Designing an antibody Fv against an ASCH domain-containing protein

The starting design is an antibody Fv set against an ASCH domain-containing protein from Methanobacteriaceae. Every structure and binding effect here is computed, not measured.

Target sequence: MAKIAFYRVSGSKKKDKLIEVDDKYIGLQNRREGALIVKFRGPEDDLMEIHDFFQALDDAESVPVDIDSTGPVEYYFRGISPLSDETDEGLPIKTFDVTLQLRRELL

Starting design: VH: QVQLQQSAAELARPGASVKMSCKASGYRFTYYAMHWVKQRPGQGLEWIGYIDPENGKTEYNQNFKDKTTLTADKSSSTAYMQLNSLTSEDSAVYYCAREGLRGKLTYWGQGTLVTVSA VL: DIVLTQSPASLAVSLGQRATISCRASESLDKVDYDYLNWFQQTPGQPPKLLIYGASRLYSGVPARFSGSGSGTDFSLNIHPMEEDDTAMYFCQQSSKRPLTFGGGTKLEIK

Predicted starting complex, target first:
Amino acid sequence: MAKIAFYRVSGSKKKDKLIEVDDKYIGLQNRREGALIVKFRGPEDDLMEIHDFFQALDDAESVPVDIDSTGPVEYYFRGISPLSDETDEGLPIKTFDVTLQLRRELL
Amino acid sequence: QVQLQQSAAELARPGASVKMSCKASGYRFTYYAMHWVKQRPGQGLEWIGYIDPENGKTEYNQNFKDKTTLTADKSSSTAYMQLNSLTSEDSAVYYCAREGLRGKLTYWGQGTLVTVSA
Amino acid sequence: DIVLTQSPASLAVSLGQRATISCRASESLDKVDYDYLNWFQQTPGQPPKLLIYGASRLYSGVPARFSGSGSGTDFSLNIHPMEEDDTAMYFCQQSSKRPLTFGGGTKLEIK
Repeated sequence: MAKIAFYRVSGSKKKDKLIEVDDKYIGLQNRREGALIVKFRGPEDDLMEIHDFFQALDDAESVPVDIDSTGPVEYYFRGISPLSDETDEGLPIKTFDVTLQLRRELL
Repeated sequence: QVQLQQSAAELARPGASVKMSCKASGYRFTYYAMHWVKQRPGQGLEWIGYIDPENGKTEYNQNFKDKTTLTADKSSSTAYMQLNSLTSEDSAVYYCAREGLRGKLTYWGQGTLVTVSA
Repeated sequence: DIVLTQSPASLAVSLGQRATISCRASESLDKVDYDYLNWFQQTPGQPPKLLIYGASRLYSGVPARFSGSGSGTDFSLNIHPMEEDDTAMYFCQQSSKRPLTFGGGTKLEIK
């Protein structure tokens, strides 16, 4: 199963600093000027865990992203949407988005 | 509500093969790996392997790679496990379990009992 | 393969008291400040049921009297207060490295 790894930097010791998410949960949408929208969708308990991982971030905090173990690329956190309910072919799922920025000068 | 419904108990002779099923509902079958776990009576749990239902890719515990074949049918949302060359050591309950985040086994089927007797 | 050693193999605890179950891993289960150690409860004739993930995180719907602690190679499951419904087998399980492996189990019963 292919995974996308997200890192976070924390000033607190013993904090969860890596989450690996199956790429089937994820849609990546590159925007102009290096913005990246990460769209998560999947079952509630997993999506709540992923959402909690990002919810602790501050604006412009570093979030390196490693796609398929090709090496981390540094992004900066810009925002997170609330968890939303959706259906997937009649099945209940959760979704949310994370906005990242590649270009530090645009923070 | 995620459900994994496994096929009925099997009674088999040594040397035979059995094929059991795990029918998934309540989620998109092809989005999540399906794992299989063996539990001998009164004993611990042993991981057999998994299948990615989207592309059929498998990974096996080395102890089971010559014993087991994992397959999946997208159209029926059903995973299968075949056990070959049965011996008394194969008498056990076999569980399917759906993979969650960080490799945790969140949802389990009710188990299929396999009894191998001469 | 990562070996998980549980202790004790069997434990009897009075109602309302604390039960403590230990799990030791043959190598660290920590990856970047997350411990890939899970705890399962199994009653007879039932599949395992997830209680704790990430060593200390309570799975949705699991009563707060269950708690997990530890890191690296040494982990504990605590049940306080002990209730009748907690009579079961308990297994630790690691997902740090494949093959996934389980502890040998601890039988917990009311004294």

Numbering is sequential along each chain, and binder residues are marked heavy or light. In CDR-H3, heavy L101 sits among target I19, V21, D46, E49 and I50, while heavy R98, R102 and K104 form salt bridges to an acidic patch of target D16, D46 and E49. CDR-H1 reaches target K24, Y25, P43 and D88, and CDR-L1 lies along target K14 to L18. Each variant is compared with the parent sequence, the best design so far.

Q: Heavy Y31 grazes target K24 and R41, heavy Y32 rests against target Y25 and P43, and light Y34 meets target D16. Is heavy Y31Q/Y32E with light Y34F likely to harm binding?

A: Yes, it is predicted to be harmful. Heavy Q31 hydrogen-bonds with target K24, and light F34 keeps its contact. Heavy E32 bonds with target K24 and Y25 but lies near target D22 and D46, where repulsion may outweigh those gains.

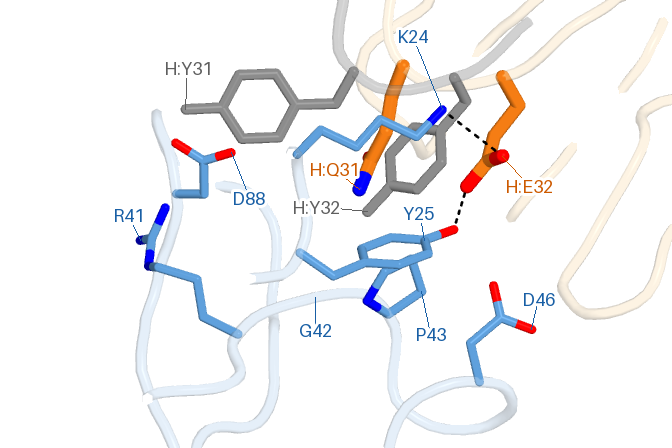
Heavy Y31Q/Y32E near target K24, Y25 and D46, with old side chains gray, new ones orange and target residues blue. These views use one predicted model apiece and draw its polar contacts as dashes; some don't hold up in repeat predictions, and the text doesn't count them.

Q: Heavy Y32 touches target Y25 and P43, and heavy L101 nestles against target I19, V21 and I50. What is the binding outcome of heavy Y32H/L101F?

A: Predicted binding improves, and this becomes the parent sequence. Heavy H32 retains target Y25, while heavy F101 keeps leucine's contacts and adds packing and a backbone hydrogen bond with that tyrosine. The ring may fill this largely hydrophobic site better, though either mutation could contribute.

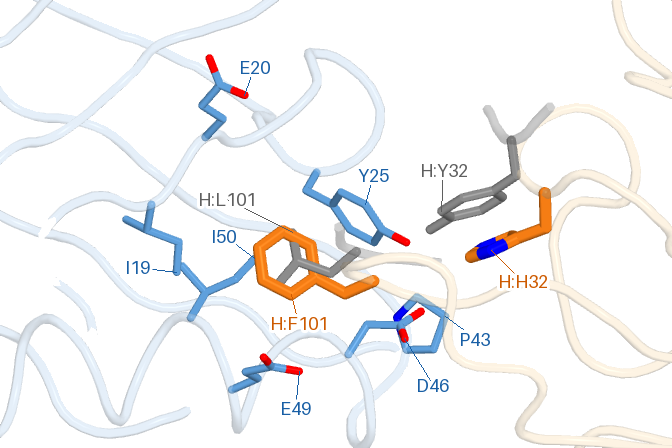
Heavy Y32H/L101F among target I19, Y25, P43 and I50.

Q: Heavy G100 only brushes target Y25 and D46. Does heavy G100D weaken or strengthen the grip?

A: It greatly weakens the predicted grip. The variant cannot be placed reliably. An acid beside target D46 is probably repelled, and there may be little room for any side chain.

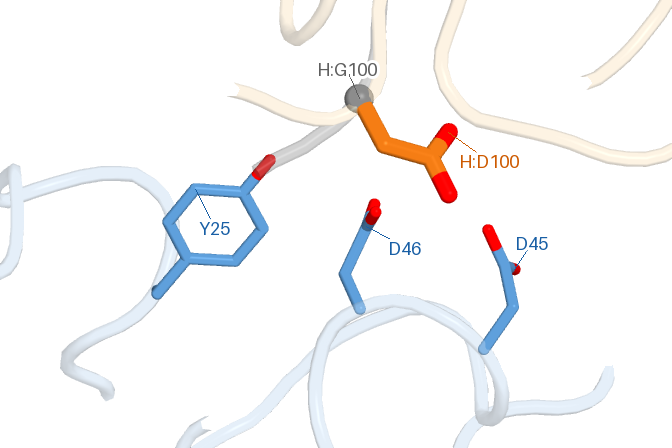
Heavy G100D laid onto the parent's pose, beside target Y25, D45 and D46.

Q: Heavy R28 pairs with target D88 and E89, heavy R102 pairs with target D16 and E49, and light D35 has no lasting contact. How does heavy R28K/R102F with light D35P affect binding strength?

A: Computed strength falls sharply. No dependable pose emerges. Losing the heavy R102 salt bridges is a plausible cause, although proline could also distort CDR-L1.

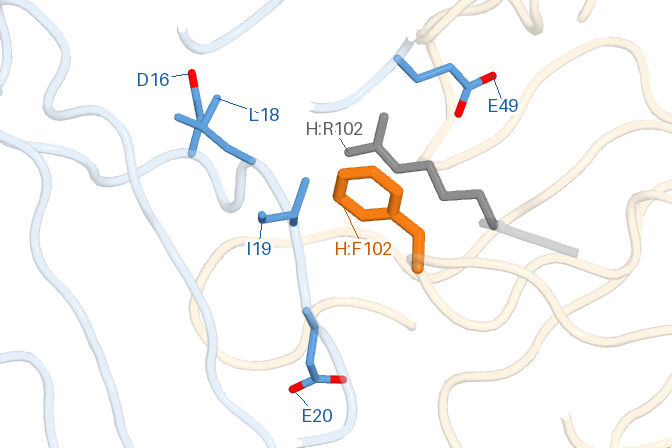
Heavy R102F near target D16, L18 and E49.

Q: Heavy F101 lies among target I19, V21 and Y25, and heavy R102 supplements its salt bridges with a hydrogen bond to the target L18 backbone. Is heavy F101M/R102K likely to harm binding?

A: Yes, severe harm is predicted. The binder's placement becomes uncertain. Hydrophobicity and charge are both conserved, which suggests that the ring's shape, arginine's hydrogen bonding, or both matter.

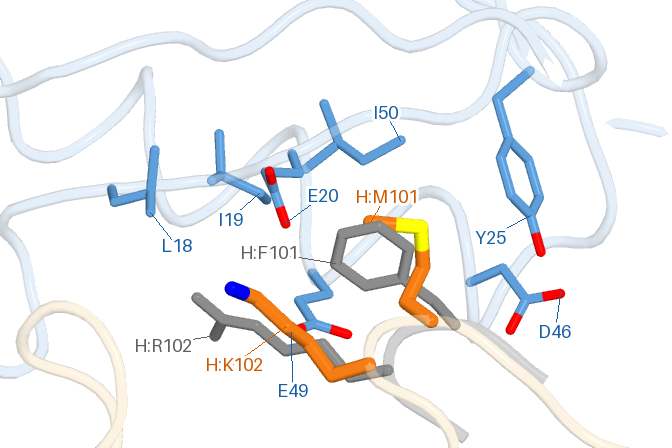
Heavy F101M/R102K among target L18, I19, Y25 and E49.

Q: Heavy H32 leans on target Y25, while light D35 has no steady partner. How would you characterise binding after heavy H32Y with light D35F?

A: Modelled binding is impaired. Heavy Y32 touches target K24, Y25 and P43, heavy Y31 gains a hydrogen bond to target R41, and light F35 finds no stable contact. These contacts do not explain the decline.

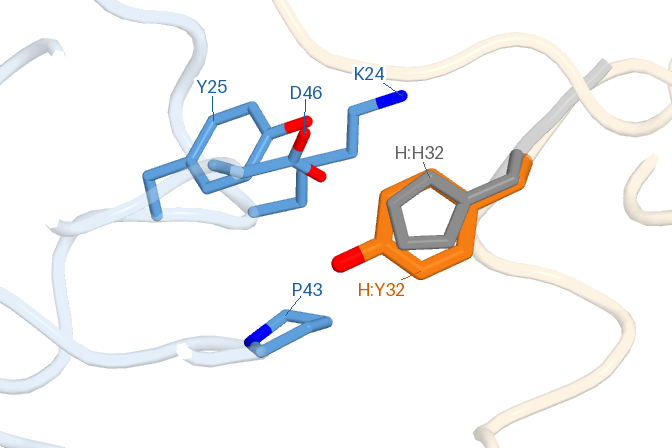
Heavy H32Y beside target K24, Y25 and P43.

Q: Heavy F101 contacts target I19, V21, Y25 and I50, and heavy R102 bridges target D16 and E49. Does heavy F101A/R102T loosen or tighten the grip?

A: The predicted grip is far looser. The pose shifts, with heavy A101 still touching target Y25 and D46, and heavy T102 meeting target I19, E49 and I50. The new contacts probably cannot replace the ring and the lost salt bridges.

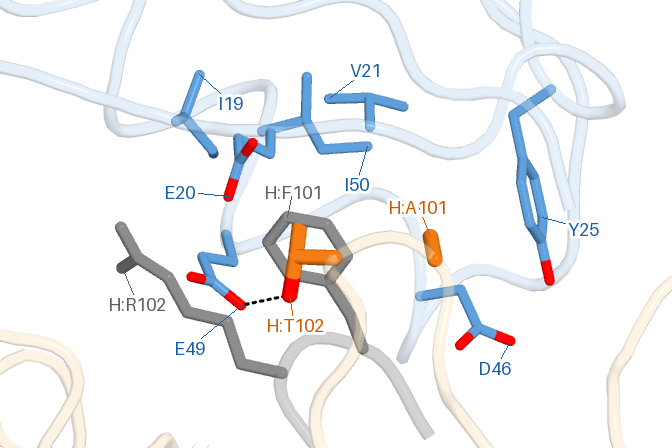
Heavy F101A/R102T among target I19, Y25, E49 and I50.

Q: Heavy R28 pairs with target D88 and E89, heavy F101 occupies the hydrophobic site, and heavy Y107 hydrogen-bonds to target D45. What is the impact of heavy R28D/F101Q/Y107H?

A: Expected binding strength drops steeply. No trustworthy pose is found. A polar amide in the hydrophobic site and an acid facing target D88 are both plausible liabilities.

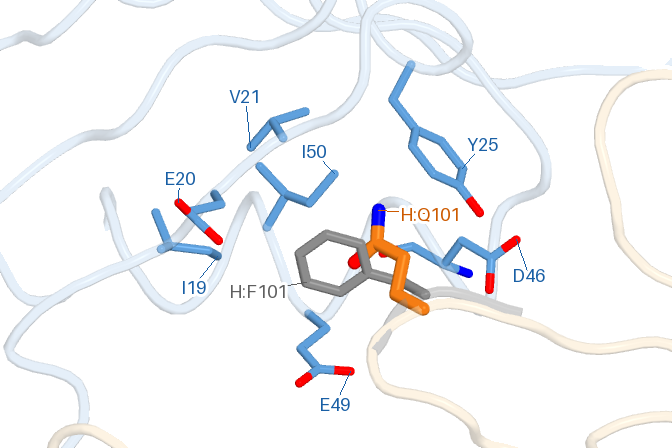
Heavy F101Q laid onto the parent's pose, among target I19, V21, Y25 and I50.

Q: Light D33 lies against target K15 and forms a salt bridge with target K17. Is light D33G likely to harm binding?

A: No, it is predicted to help, and it joins the parent sequence. Light G33 only skims target K15 and D16. Lost contacts do not explain a gain, but glycine may let the loop settle more comfortably.

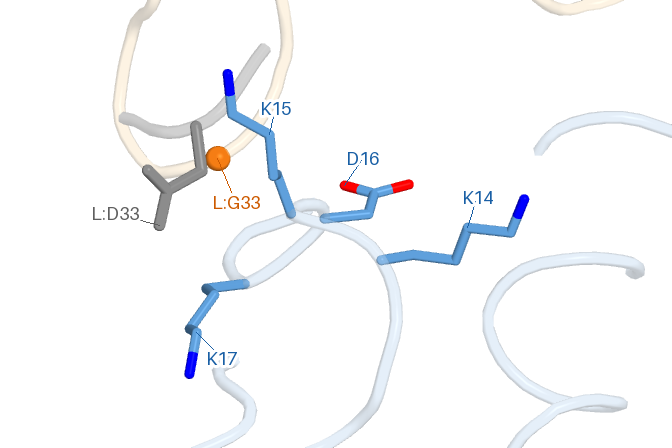
Light D33G beside target K14, K15, D16 and K17.

Q: Heavy Y31 meets target K24 through packing and a backbone hydrogen bond. What is the binding outcome of heavy Y31D?

A: Predicted binding is essentially unchanged, so the parent sequence stays. Heavy D31 keeps both interactions, suggesting that the ring is dispensable here.

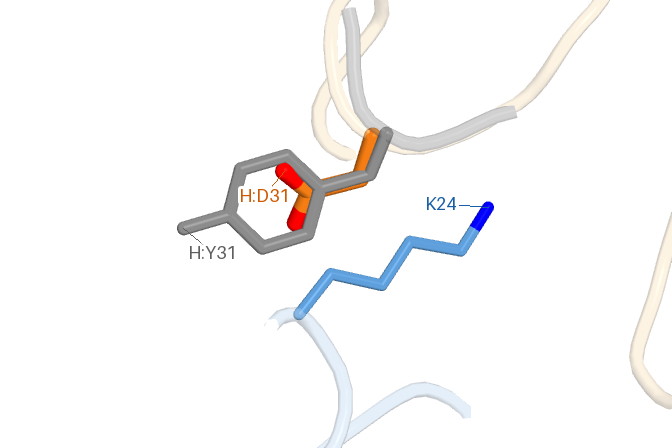
Heavy Y31D next to target K24.

Q: Heavy R28 contacts target D88 and L91, heavy Y31 meets target K24, and heavy G100 grazes target Y25 and D46. Does heavy R28I/Y31D/G100S weaken or strengthen the grip?

A: It weakens the modelled grip greatly. The new contacts cannot be assigned with confidence. Since heavy Y31D alone is neutral, suspicion falls on the lost arginine or the replaced glycine.

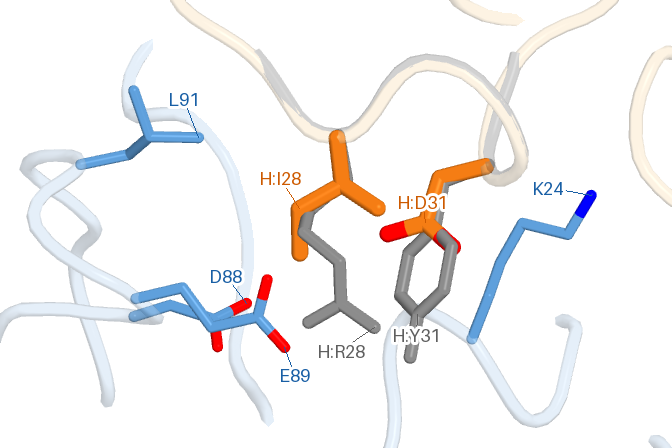
Heavy R28I/Y31D laid onto the parent's pose, near target K24, D88 and L91.

Q: Light R57 forms a salt bridge with target D16. How does light R57L affect binding strength?

A: Computed strength is about the same, and the mutation is not kept. Light L57 has no persistent contact, while light Y34 now touches target D16 and heavy Y31 touches target R41. The bridge seems dispensable, perhaps because these contacts compensate.

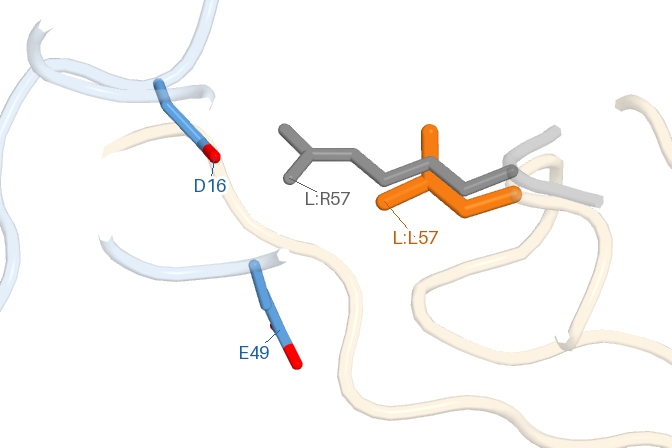
Light R57L near target D16 and E49.

Q: Heavy R28 pairs with target D88, heavy Y31 rests on target K24, and heavy E54 lacks a steady partner. Is heavy R28I/Y31D/E54K likely to harm binding?

A: No, a benefit is predicted, and all three mutations are carried forward. Heavy I28 lies against target D88, heavy D31 forms a salt bridge with target R41, and heavy K54 just reaches target D23. Better charge matching may explain the joint gain. The result also points to heavy G100S as the likely problem in the earlier variant containing heavy R28I/Y31D.

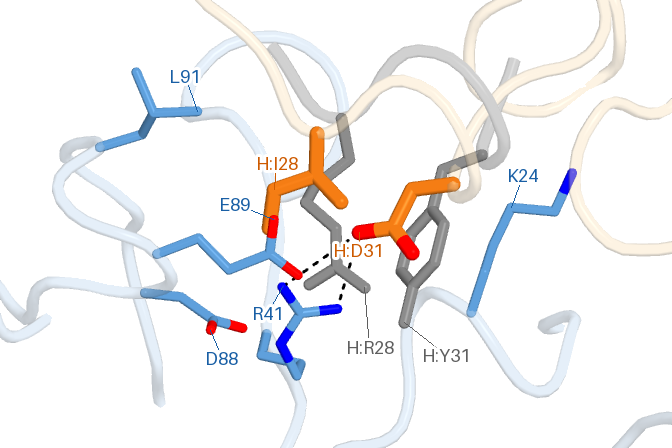
Heavy R28I/Y31D near target K24, R41 and D88.

Q: Heavy E99 has only glancing contact with target K24, as heavy G100 does with target Y25 and D46. How would you characterise binding after heavy E99Q/G100S?

A: Predicted binding is severely impaired. Neither new residue engages the target firmly, heavy D31 loses its salt bridge, and heavy H32 leaves target Y25 and P43. Glycine may permit a CDR-H3 shape that also supports CDR-H1, though heavy E99Q could share the blame.

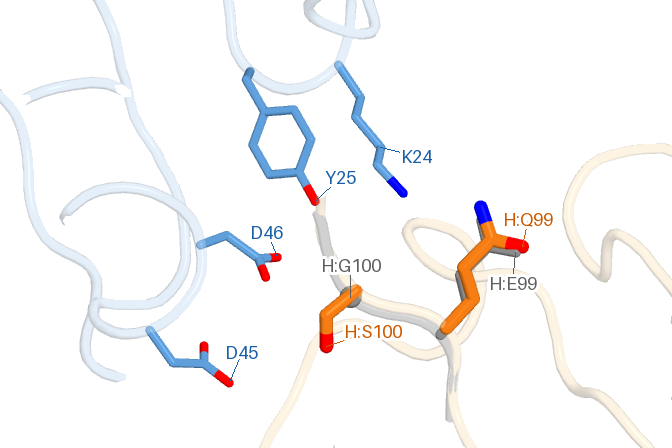
Heavy E99Q/G100S beside target K24, Y25, D45 and D46.

Q: Heavy H32 touches target Y25 and P43, and heavy F101 fits among target I19, V21, Y25 and I50. Does heavy H32K/F101W loosen or tighten the grip?

A: The expected grip is much looser. The complex has no reliable arrangement. Tryptophan may be too bulky, or lysine may replace histidine's flat ring poorly.

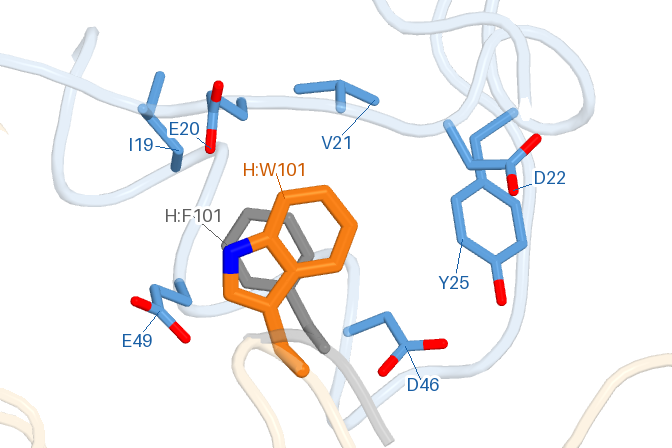
Heavy F101W among target I19, V21, Y25 and D46.

Q: Heavy G26 grazes target L91, heavy K54 skims target D23, and heavy R98 pairs with target D46. What is the impact of heavy G26R/K54D/R98L?

A: Predicted binding strength falls sharply. With the pose uncertain, plausible causes include losing the heavy R98 salt bridge and placing an acid near target D23.

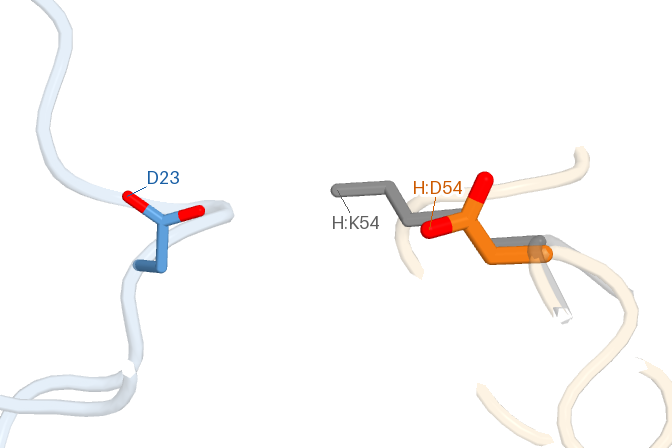
Heavy K54D laid onto the parent's pose, beside target D23.

The best design combines heavy R28I/Y31D/Y32H/E54K/L101F with light D33G. It is predicted to bind far better than the starting design, with a confidently modelled interface.

Final design: VH: QVQLQQSAAELARPGASVKMSCKASGYIFTDHAMHWVKQRPGQGLEWIGYIDPKNGKTEYNQNFKDKTTLTADKSSSTAYMQLNSLTSEDSAVYYCAREGFRGKLTYWGQGTLVTVSA VL: DIVLTQSPASLAVSLGQRATISCRASESLDKVGYDYLNWFQQTPGQPPKLLIYGASRLYSGVPARFSGSGSGTDFSLNIHPMEEDDTAMYFCQQSSKRPLTFGGGTKLEIK

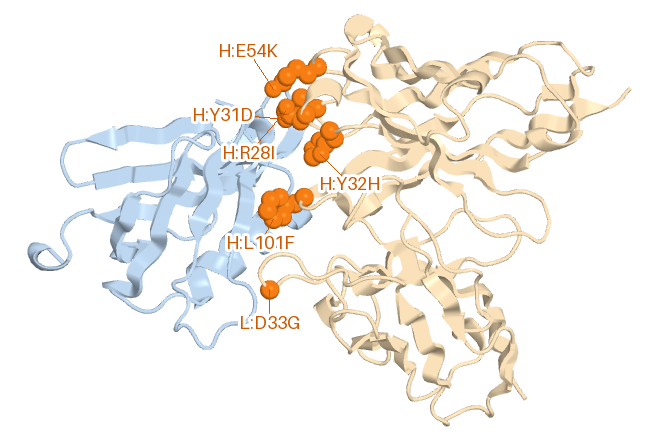
The whole final complex, with the target pale blue, the binder pale orange and side chains that differ from the start as orange spheres.

The predictions favor an interface built on CDR-H3, with phenylalanine at heavy 101 against target I19, V21, Y25 and I50, and glycine at heavy 100. Around them, positively charged heavy R98, R102 and K104 meet target D16, D46 and E49. At the edges, the favored combination has heavy H32 against target Y25 and P43, acidic heavy D31 opposite target R41, heavy I28 beside target D88 and basic heavy K54 near target D23. Glycine is preferred to aspartate at light 33, next to light V32, which holds the target K17 backbone. Light 57 can do without its charge.

The predictions argue against adding a side chain at heavy 100, removing the CDR-H3 arginines, or placing acids beside the target's acids. They also discourage replacing heavy F101 with alanine, methionine, glutamine or tryptophan, although each of those replacements comes alongside other mutations.